The starting design is an antibody Fv directed at small ribosomal subunit protein bS16 from Syntrophomonas wolfei subsp. wolfei. It sits across the target's strands, reaching the adjoining loops and one helix.

Target: MATRIRLRRMGAKKSPFYRLVVADSRYPRDGRFIEELGYYNPSTTPATVKIDEEKALKWLASGAKPSDTARSLLQKQGIMARFAEIRK

Starting design: VH: EVQLQESGPSLVKPSQTLSLTCSVTGDSHIYVHWNWIRKFPGNKLEYMGYINFKGITSYNPSLESRISITRDTSKNQYYLQLNSVTTEDTATYFCARIDYQRTLDYWGQGTTLTVSS VL: QAVVTQESALTTSPGETVTLTCRSSTGAEIGYYSVNWVQEKPDHLFTGLIGGTSNRAPGVPARFSGSLIGDKAALTITGAQTEDEAIYFCALKDVSPYVFGGGTKLTVL

Predicted complex (target, then binder):
Amino acid sequence: MATRIRLRRMGAKKSPFYRLVVADSRYPRDGRFIEELGYYNPSTTPATVKIDEEKALKWLASGAKPSDTARSLLQKQGIMARFAEIRK
Amino acid sequence: EVQLQESGPSLVKPSQTLSLTCSVTGDSHIYVHWNWIRKFPGNKLEYMGYINFKGITSYNPSLESRISITRDTSKNQYYLQLNSVTTEDTATYFCARIDYQRTLDYWGQGTTLTVSS
Amino acid sequence: QAVVTQESALTTSPGETVTLTCRSSTGAEIGYYSVNWVQEKPDHLFTGLIGGTSNRAPGVPARFSGSLIGDKAALTITGAQTEDEAIYFCALKDVSPYVFGGGTKLTVL
């Protein structure tokens, strides 16, 4: 089945907090997930990001497709560049 | 209903490799994680790692140089290998499932392994 | 890395509400953690109670609930029963694998 890497909203409407997760593409965006990869708290200054790079790379190599927002986050952390290097 | 059972030797000598098997029966959702956890004398628990349906593993950093978790999906079995054991690896070893709601919902009964000369 | 701290022992009575707590020694907010609670009864009988911070495992009585309170994860037993006498472990996970606390021995008199 198709797997996606996407942000799962956890926080209150006025104080968003996100987990970066791997989920089945058929699951609701903020519902069940297969794997936790990290978190993103935009409410801090500077925003807090922590991602398990090794696990994220393994999931990308397995064919998990990041959403545009998740891809942007992974790019800012250097993980997409690392993934491109591994694939050569 | 899912049942898990650990099996393997009860005694291993220092510097050897311990090898344990988790046998799973019953229906299980494919998106679960199959975990190894150990309990030391003195009642401390240590999470060791997991393997999932894609064969992706994640290990406790303290064990990463010595641990290997593998599987045989045709037998519904999951394997723990820990290299270069010492007496500090004496523990009761458990396999357990993490489900889609992130609960450790099914546990094996545990198997006690002693590392001694 | 992280040290996960739990009360070493608590005593309650049948029918009372008791709350067990769990915290990390790091500087990270407890909301960054995914939380698991497990129960151990004699002869290494482990039962999962709560995962994903507040999700009750199948078959676990409704008197068990999980939450976040201040800087701690909490397991609340509403209307404790004598069979709830056990050791309770929490496990915290941020991006690293779970780290278990030392366990809380709950006595129900």
């Amino acid at each position: 089945m198709a797997t996606r890497i996407r942000l799962r909203r956890m926080g209150a409407k006025k104080s968003p907090f996100y987990r970066l997760v791997v989920a089945d593409s058929r699951y609701p965006r903020d519902g069940r997930f297969i794997e936790e990869l990290g978190y993103y708290n935009p409410s801090t200054t500077p925003a807090t990001v922590k991602i398990d790079e090794e696990k994220a790379l393994k999931w990308l190599a397995s064919g998990a497709k990041p959403s545009d927002t998740a891809r942007s986050l992974l790019q800012k952390q250097g993980i997409m560049a690392r993934f491109a290097e591994i694939r050569k | 209903e899912v049942q898990l059972q650990e099996s393997g030797p009860s005694l291993v000598k220092p510097s050897q490799t311990l090898s344990l098997t988790c046998s799973v029966t019953g229906d299980s959702h494919i998106y679960v994680h199959w975990n190894w956890i150990r309990k030391f004398p003195g009642n401390k628990l240590e999470y060791m790692g997991y393997i999932n349906f894609k064969g992706i593993t994640s290990y406790n950093p303290s064990l990463e140089s010595r641990i290997s978790i593998t599987r045989d999906t045709s037998k519904n079995q999951y394997y723990l290998q820990l290299n270069s054991v010492t007496t500090e690896d004496t523990a009761t070893y458990f396999c357990a499932r993490i489900d889609y709601q992130r609960t450790l919902d099914y546990w094996g009964q545990g198997t006690t392994l002693t590392v001694s000369s | 890395q992280a040290v996960v701290t739990q009360e070493s022992a608590l005593t309650t009575s049948p029918g009372e509400t008791v709350t067990l707590t769990c915290r990390s020694s790091t500087g990270a907010e407890i909301g960054y953690y995914s939380v698991n609670w497990v129960q151990e009864k004699p002869d290494h009988l482990f039962t999962g109670l709560i995962g994903g911070t507040s999700n009750r495992a199948p078959g676990v009585p409704a008197r068990f609930s999980g939450s976040l309170i201040g800087d701690k994860a909490a397991l609340t037993i509403t209307g404790a029963q004598t069979e709830d006498e056990a050791i309770y472990f929490c496990a915290l996970k941020d991006v690293s694998p779970y780290v278990f606390g030392g366990g809380t021995k709950l006595t129900v008199l």

Residues are numbered sequentially along each chain, and binder residues carry the prefix VH or VL. VH covers target residues from D24 to E35, plus K58 and W59 on the helix. VL meets target F17, R19, E36, Y39, N41 and K50. All structures and outcomes here are computed, not measured in a laboratory. Each step edits the baseline, the best design so far.

## Step 1: VL V95→T

Could you tell me whether VL V95→T is likely to hurt the interaction? Yes, it is predicted to hurt badly.

In CDR-L3, the valine rests against target Y39 and K50. Threonine has nearly the same shape but replaces a methyl with a hydroxyl, which may be costly to bury. The variant has no reliable modelled placement, so this remains an inference. Valine stays.

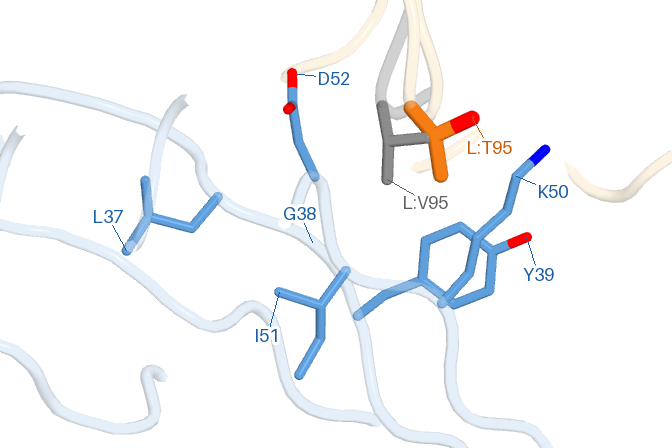
VL V95→T laid onto the earlier pose, with the old side chain gray, the new one orange and target residues, including Y39 and K50, blue. Throughout, dashed lines are the polar contacts of just the one model drawn; only those that persist from model to model count as bonds in the text.

## Step 2: VH Y31→L

Is the VH Y31→L variant worse at binding than the baseline? Yes, it is predicted to be far worse.

This CDR-H1 tyrosine lies against target D24, Y27 and I34 and hydrogen-bonds to D24. Leucine has neither the ring nor the hydroxyl. Either loss could matter, but the variant's position is too uncertain to say which. Tyrosine stays.

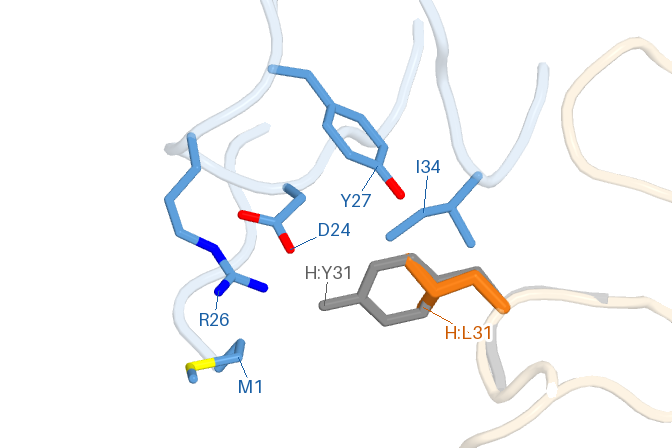
VH Y31→L laid onto the earlier pose, beside target D24, Y27 and I34.

## Step 3: VH I56→E

Does VH I56→E reduce affinity? Yes, predicted affinity falls sharply.

The CDR-H2 isoleucine nestles against target K58 and W59. Glutamate could in principle pair with the lysine, but no dependable pose emerges. The tryptophan ring and the lysine's hydrocarbon stem probably prefer a nonpolar neighbour. The edit is dropped.

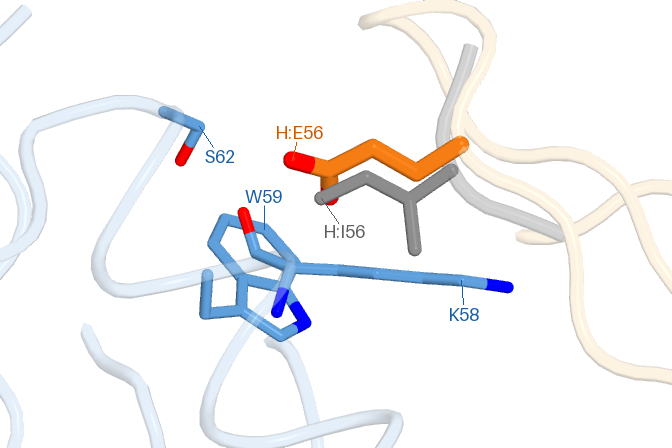
VH I56→E laid onto the earlier pose, beside target K58, W59 and S62.

## Step 4: VL D94→L

Is VL D94→L likely to hurt the interaction? No, it is expected to help.

In CDR-L3, aspartate's salt bridge to target K50 gives way to leucine packing against target Y39. Elsewhere, VH T57 gains a hydrogen bond to target K58, while VL G31 loses its backbone bond to target R19. Contact with the ring may be worth more than the ion pair, whose charges must shed water to meet. The edit joins the baseline.

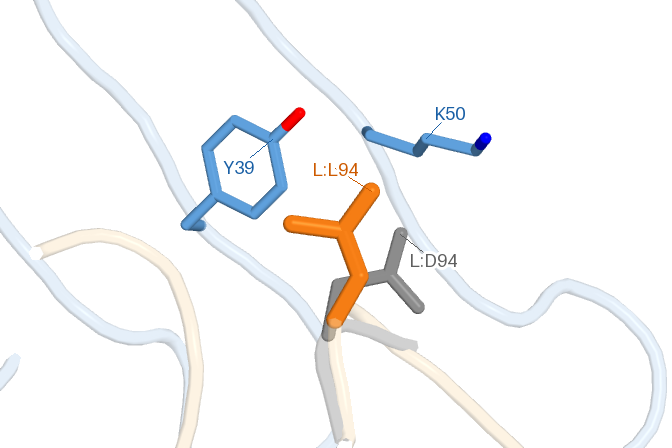
VL D94→L with target Y39 and K50.

## Step 5: VL G31→I

Does the VL G31→I variant bind worse than the baseline? No, it is predicted to bind better.

The CDR-L1 glycine now only grazes target F17 and R19, whereas isoleucine settles against F17. The gain could come from that nonpolar contact or from replacing a flexible glycine and steadying the loop. The edit is carried forward.

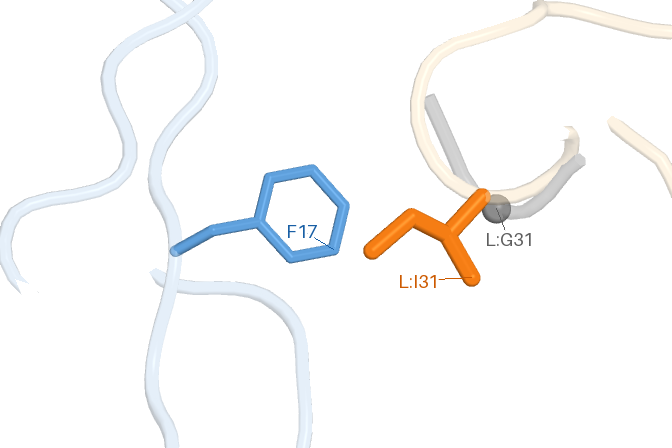
VL G31→I with target F17.

## Step 6: VL Y33→D

Does VL Y33→D lower affinity? Yes, computed affinity drops steeply.

This CDR-L1 position loses its backbone hydrogen bond to target R19 and touches target M10 instead. Its neighbour, VL Y32, leaves target Y39 and N41 for G11. A small, charged replacement seems to shift how the loop sits, even though the original bond uses only the backbone. Tyrosine stays.

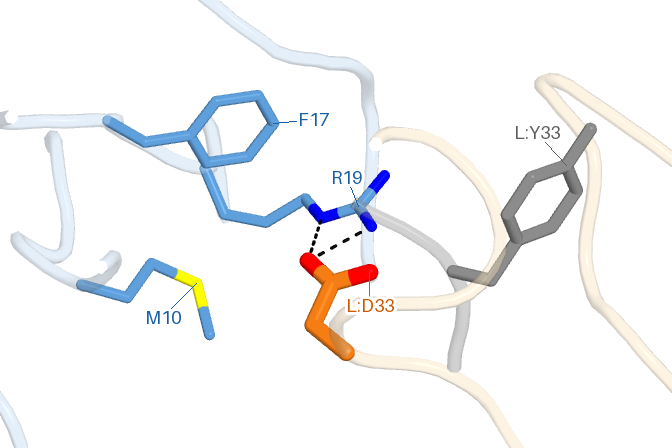
VL Y33→D with the old binder laid onto the new pose, beside target M10, F17 and R19.

## Step 7: VH Q101→D

Would you expect VH Q101→D to hurt the interaction? No, the predicted interaction stays about the same.

The CDR-H3 glutamine has no consistent partner, while aspartate forms a salt bridge with target R32. The attraction may only repay the cost of drawing both charges out of water. The baseline is unchanged.

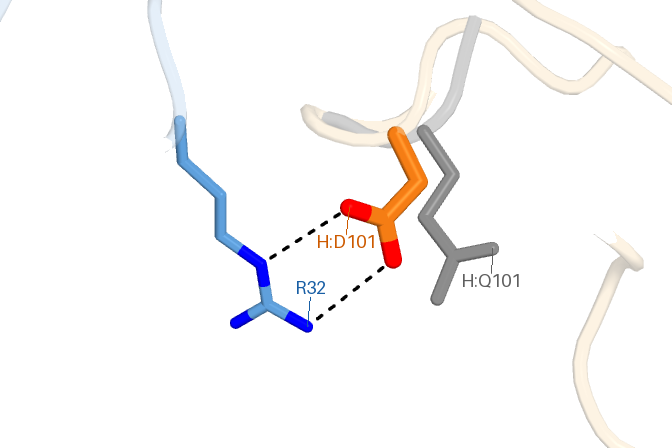
VH Q101→D with target R32.

## Step 8: VH Y100→L

Is the VH Y100→L variant a weaker binder than the baseline? No, it is modelled as roughly equivalent.

The CDR-H3 tyrosine leans on target R32 and hydrogen-bonds to it. Leucine gives up the bond, keeps the packing and also reaches target Y27. Either the bond contributes little or the new contact offsets it. The edit is not kept.

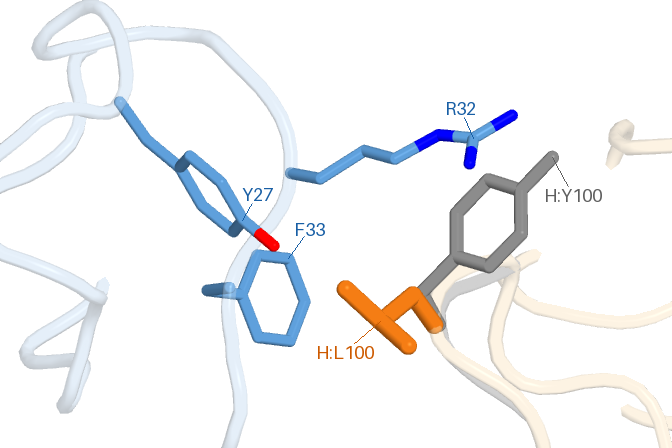
VH Y100→L with target Y27, R32 and F33.

## Step 9: VL Y33→H

Does VL Y33→H reduce affinity? No, predicted affinity holds steady.

Histidine preserves the backbone hydrogen bond to target R19 that aspartate loses. This suggests that a largely neutral aromatic ring is enough to keep CDR-L1 in place. The baseline retains tyrosine.

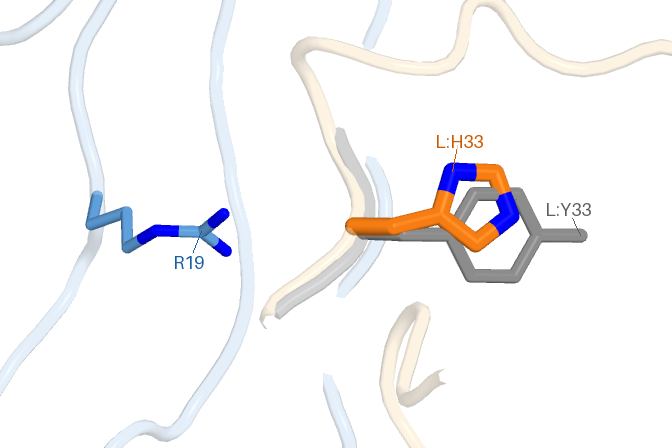
VL Y33→H with target R19.

## Step 10: VL S96→D

Could you say whether VL S96→D is likely to hurt binding? No, computed binding is much the same.

The CDR-L3 serine only brushes target D52 and K55. Aspartate forms a salt bridge with K55 but also approaches the negative D52, so attraction and repulsion plausibly cancel. Serine stays.

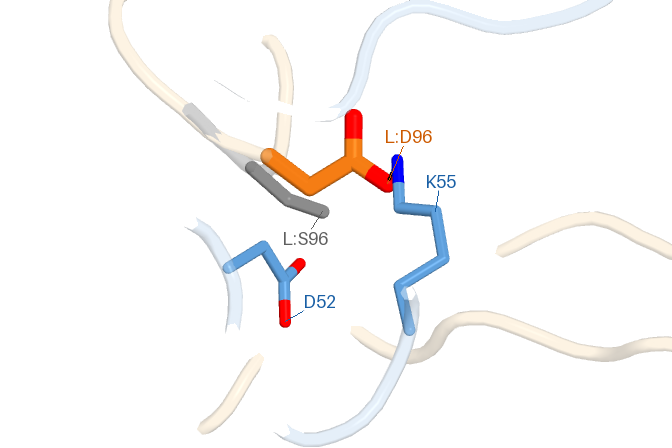
VL S96→D with target D52 and K55.

## Step 11: VL I31→P

Is the VL I31→P variant worse at binding than the baseline? No, the two are predicted to be comparable.

Proline gives up most of isoleucine's contact with target F17, skimming F17 and R19 much as glycine does. Packing alone therefore does not explain step 5. Both replacements restrict the backbone more than glycine, making a steadier loop the likelier reason. Isoleucine stays.

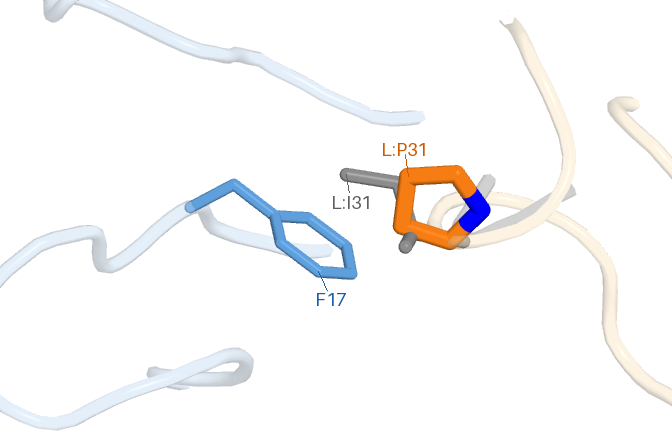
VL I31→P with target F17.

## Step 12: VL L94→Q

Does VL L94→Q weaken affinity? No, modelled affinity is about level.

Like leucine, glutamine lies against target Y39, and it adds a hydrogen bond there and packing against target K50. Since a polar residue serves as well, the advantage over aspartate seems to lie in reaching Y39 or shedding the charge. Leucine stays.

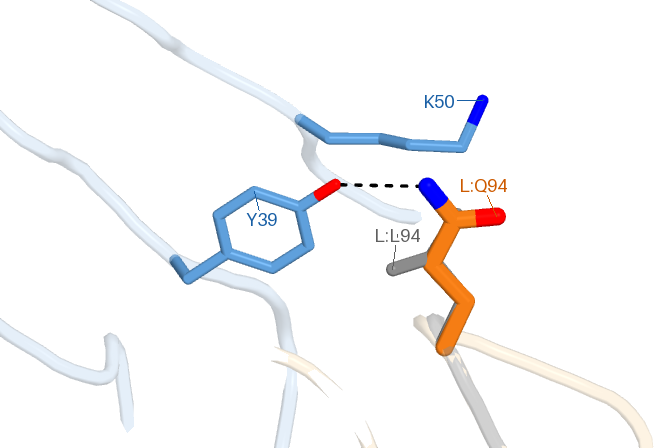
VL L94→Q with target Y39 and K50.

## Step 13: VH T57→W

Is VH T57→W likely to harm the interaction? No, little change is predicted.

In CDR-H2, the backbone hydrogen bond to target K58 survives, while threonine's additional bond to K58 is exchanged for tryptophan packing. The position apparently has room for a much larger side chain without profiting from it. Threonine stays.

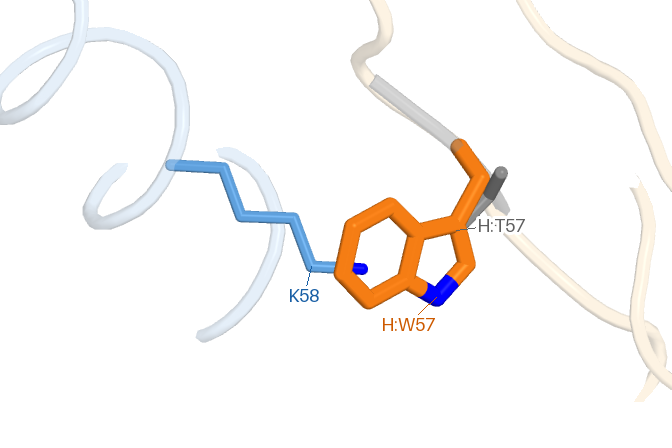
VH T57→W with target K58.

## Step 14: VL Y32→R

Does the VL Y32→R variant bind worse than the baseline? Yes, its predicted binding is far worse.

Arginine keeps this CDR-L1 position's contact with target F17 and backbone bond to R19, but loses the packing against Y39 and N41 and the hydrogen bond to N41. VL I31 also moves from target F17 to G11, VH F53 leaves target I34, and VH K54 picks up target S62. The tyrosine probably helps seat the whole Fv in a way that a flexible, charged chain cannot. The edit is dropped.

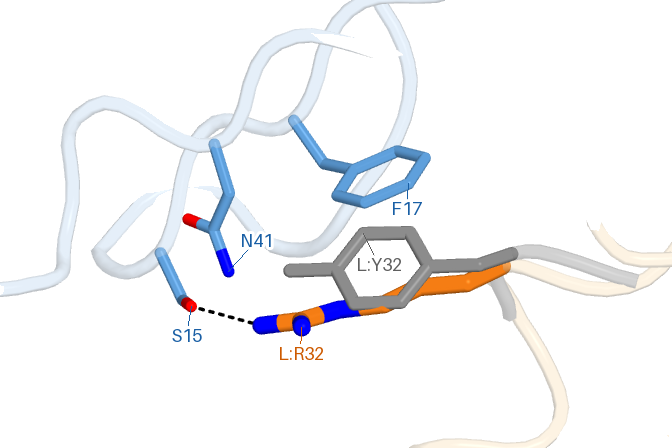
VL Y32→R with the old binder laid onto the new pose, beside target S15, F17 and N41.

## Step 15: VH Y31→R

Does VH Y31→R reduce affinity? Yes, predicted affinity decreases.

In the current baseline, the tyrosine touches target M1, D24, Y27 and I34 and hydrogen-bonds to D24. Arginine keeps I34 and forms a salt bridge with D24, but loses M1 and Y27 and approaches the positive target R26. VH H33 also trades its hydrogen bond to the target I34 backbone for packing. Together with step 2, this suggests a site suited to a neutral ring that can donate a hydrogen bond. Tyrosine stays.

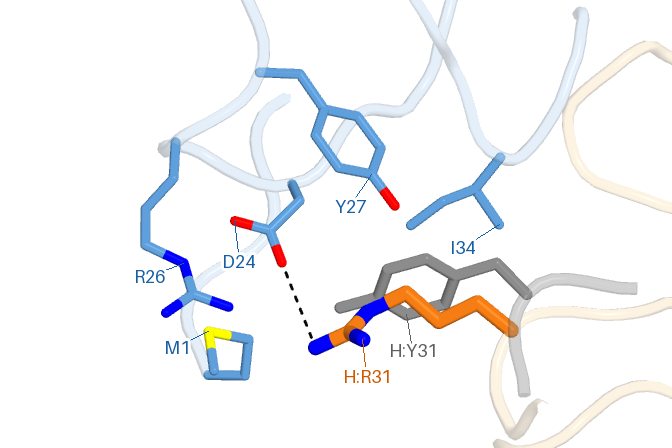
VH Y31→R with target M1, D24, R26, Y27 and I34.

## What the predictions favor

The best design carries VL D94→L and VL G31→I. It is predicted to bind far better than the start, with a confidently modelled interface.

Final design: VH: EVQLQESGPSLVKPSQTLSLTCSVTGDSHIYVHWNWIRKFPGNKLEYMGYINFKGITSYNPSLESRISITRDTSKNQYYLQLNSVTTEDTATYFCARIDYQRTLDYWGQGTTLTVSS VL: QAVVTQESALTTSPGETVTLTCRSSTGAEIIYYSVNWVQEKPDHLFTGLIGGTSNRAPGVPARFSGSLIGDKAALTITGAQTEDEAIYFCALKLVSPYVFGGGTKLTVL

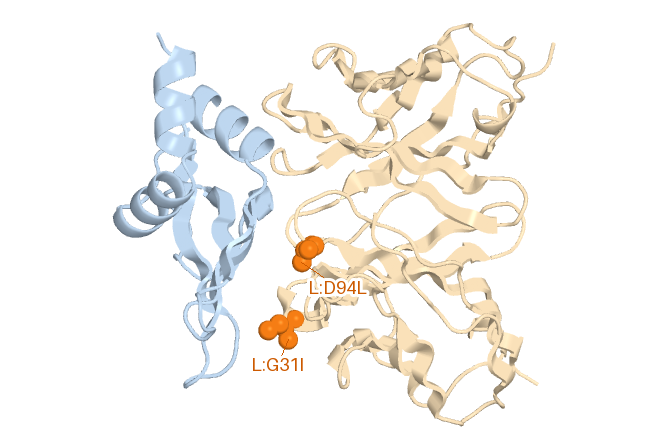
The whole final complex, with the target pale blue, the binder pale orange and the edited side chains, VL I31 and VL L94, as orange spheres.

The predictions favor tyrosines at two anchor points: VH 31, against target D24, Y27 and I34, and VL 32, across target F17, Y39 and N41. They also favor nonpolar side chains at VH 56, beside target K58 and W59, and at VL 95, beside target Y39 and K50.

Around these anchors, VL 94 does best with an uncharged side chain that reaches target Y39, VL 31 with something less flexible than glycine, and VL 33 with a ring that preserves the backbone bond to target R19. VH 57, VH 100, VH 101 and VL 96 each tolerate the one replacement tried.

The predictions argue against removing the anchor rings, putting polar groups into the nonpolar contacts, or placing aspartate at VL 33. They also give little reason to chase the target's many charges, since none of the new salt bridges improves predicted binding.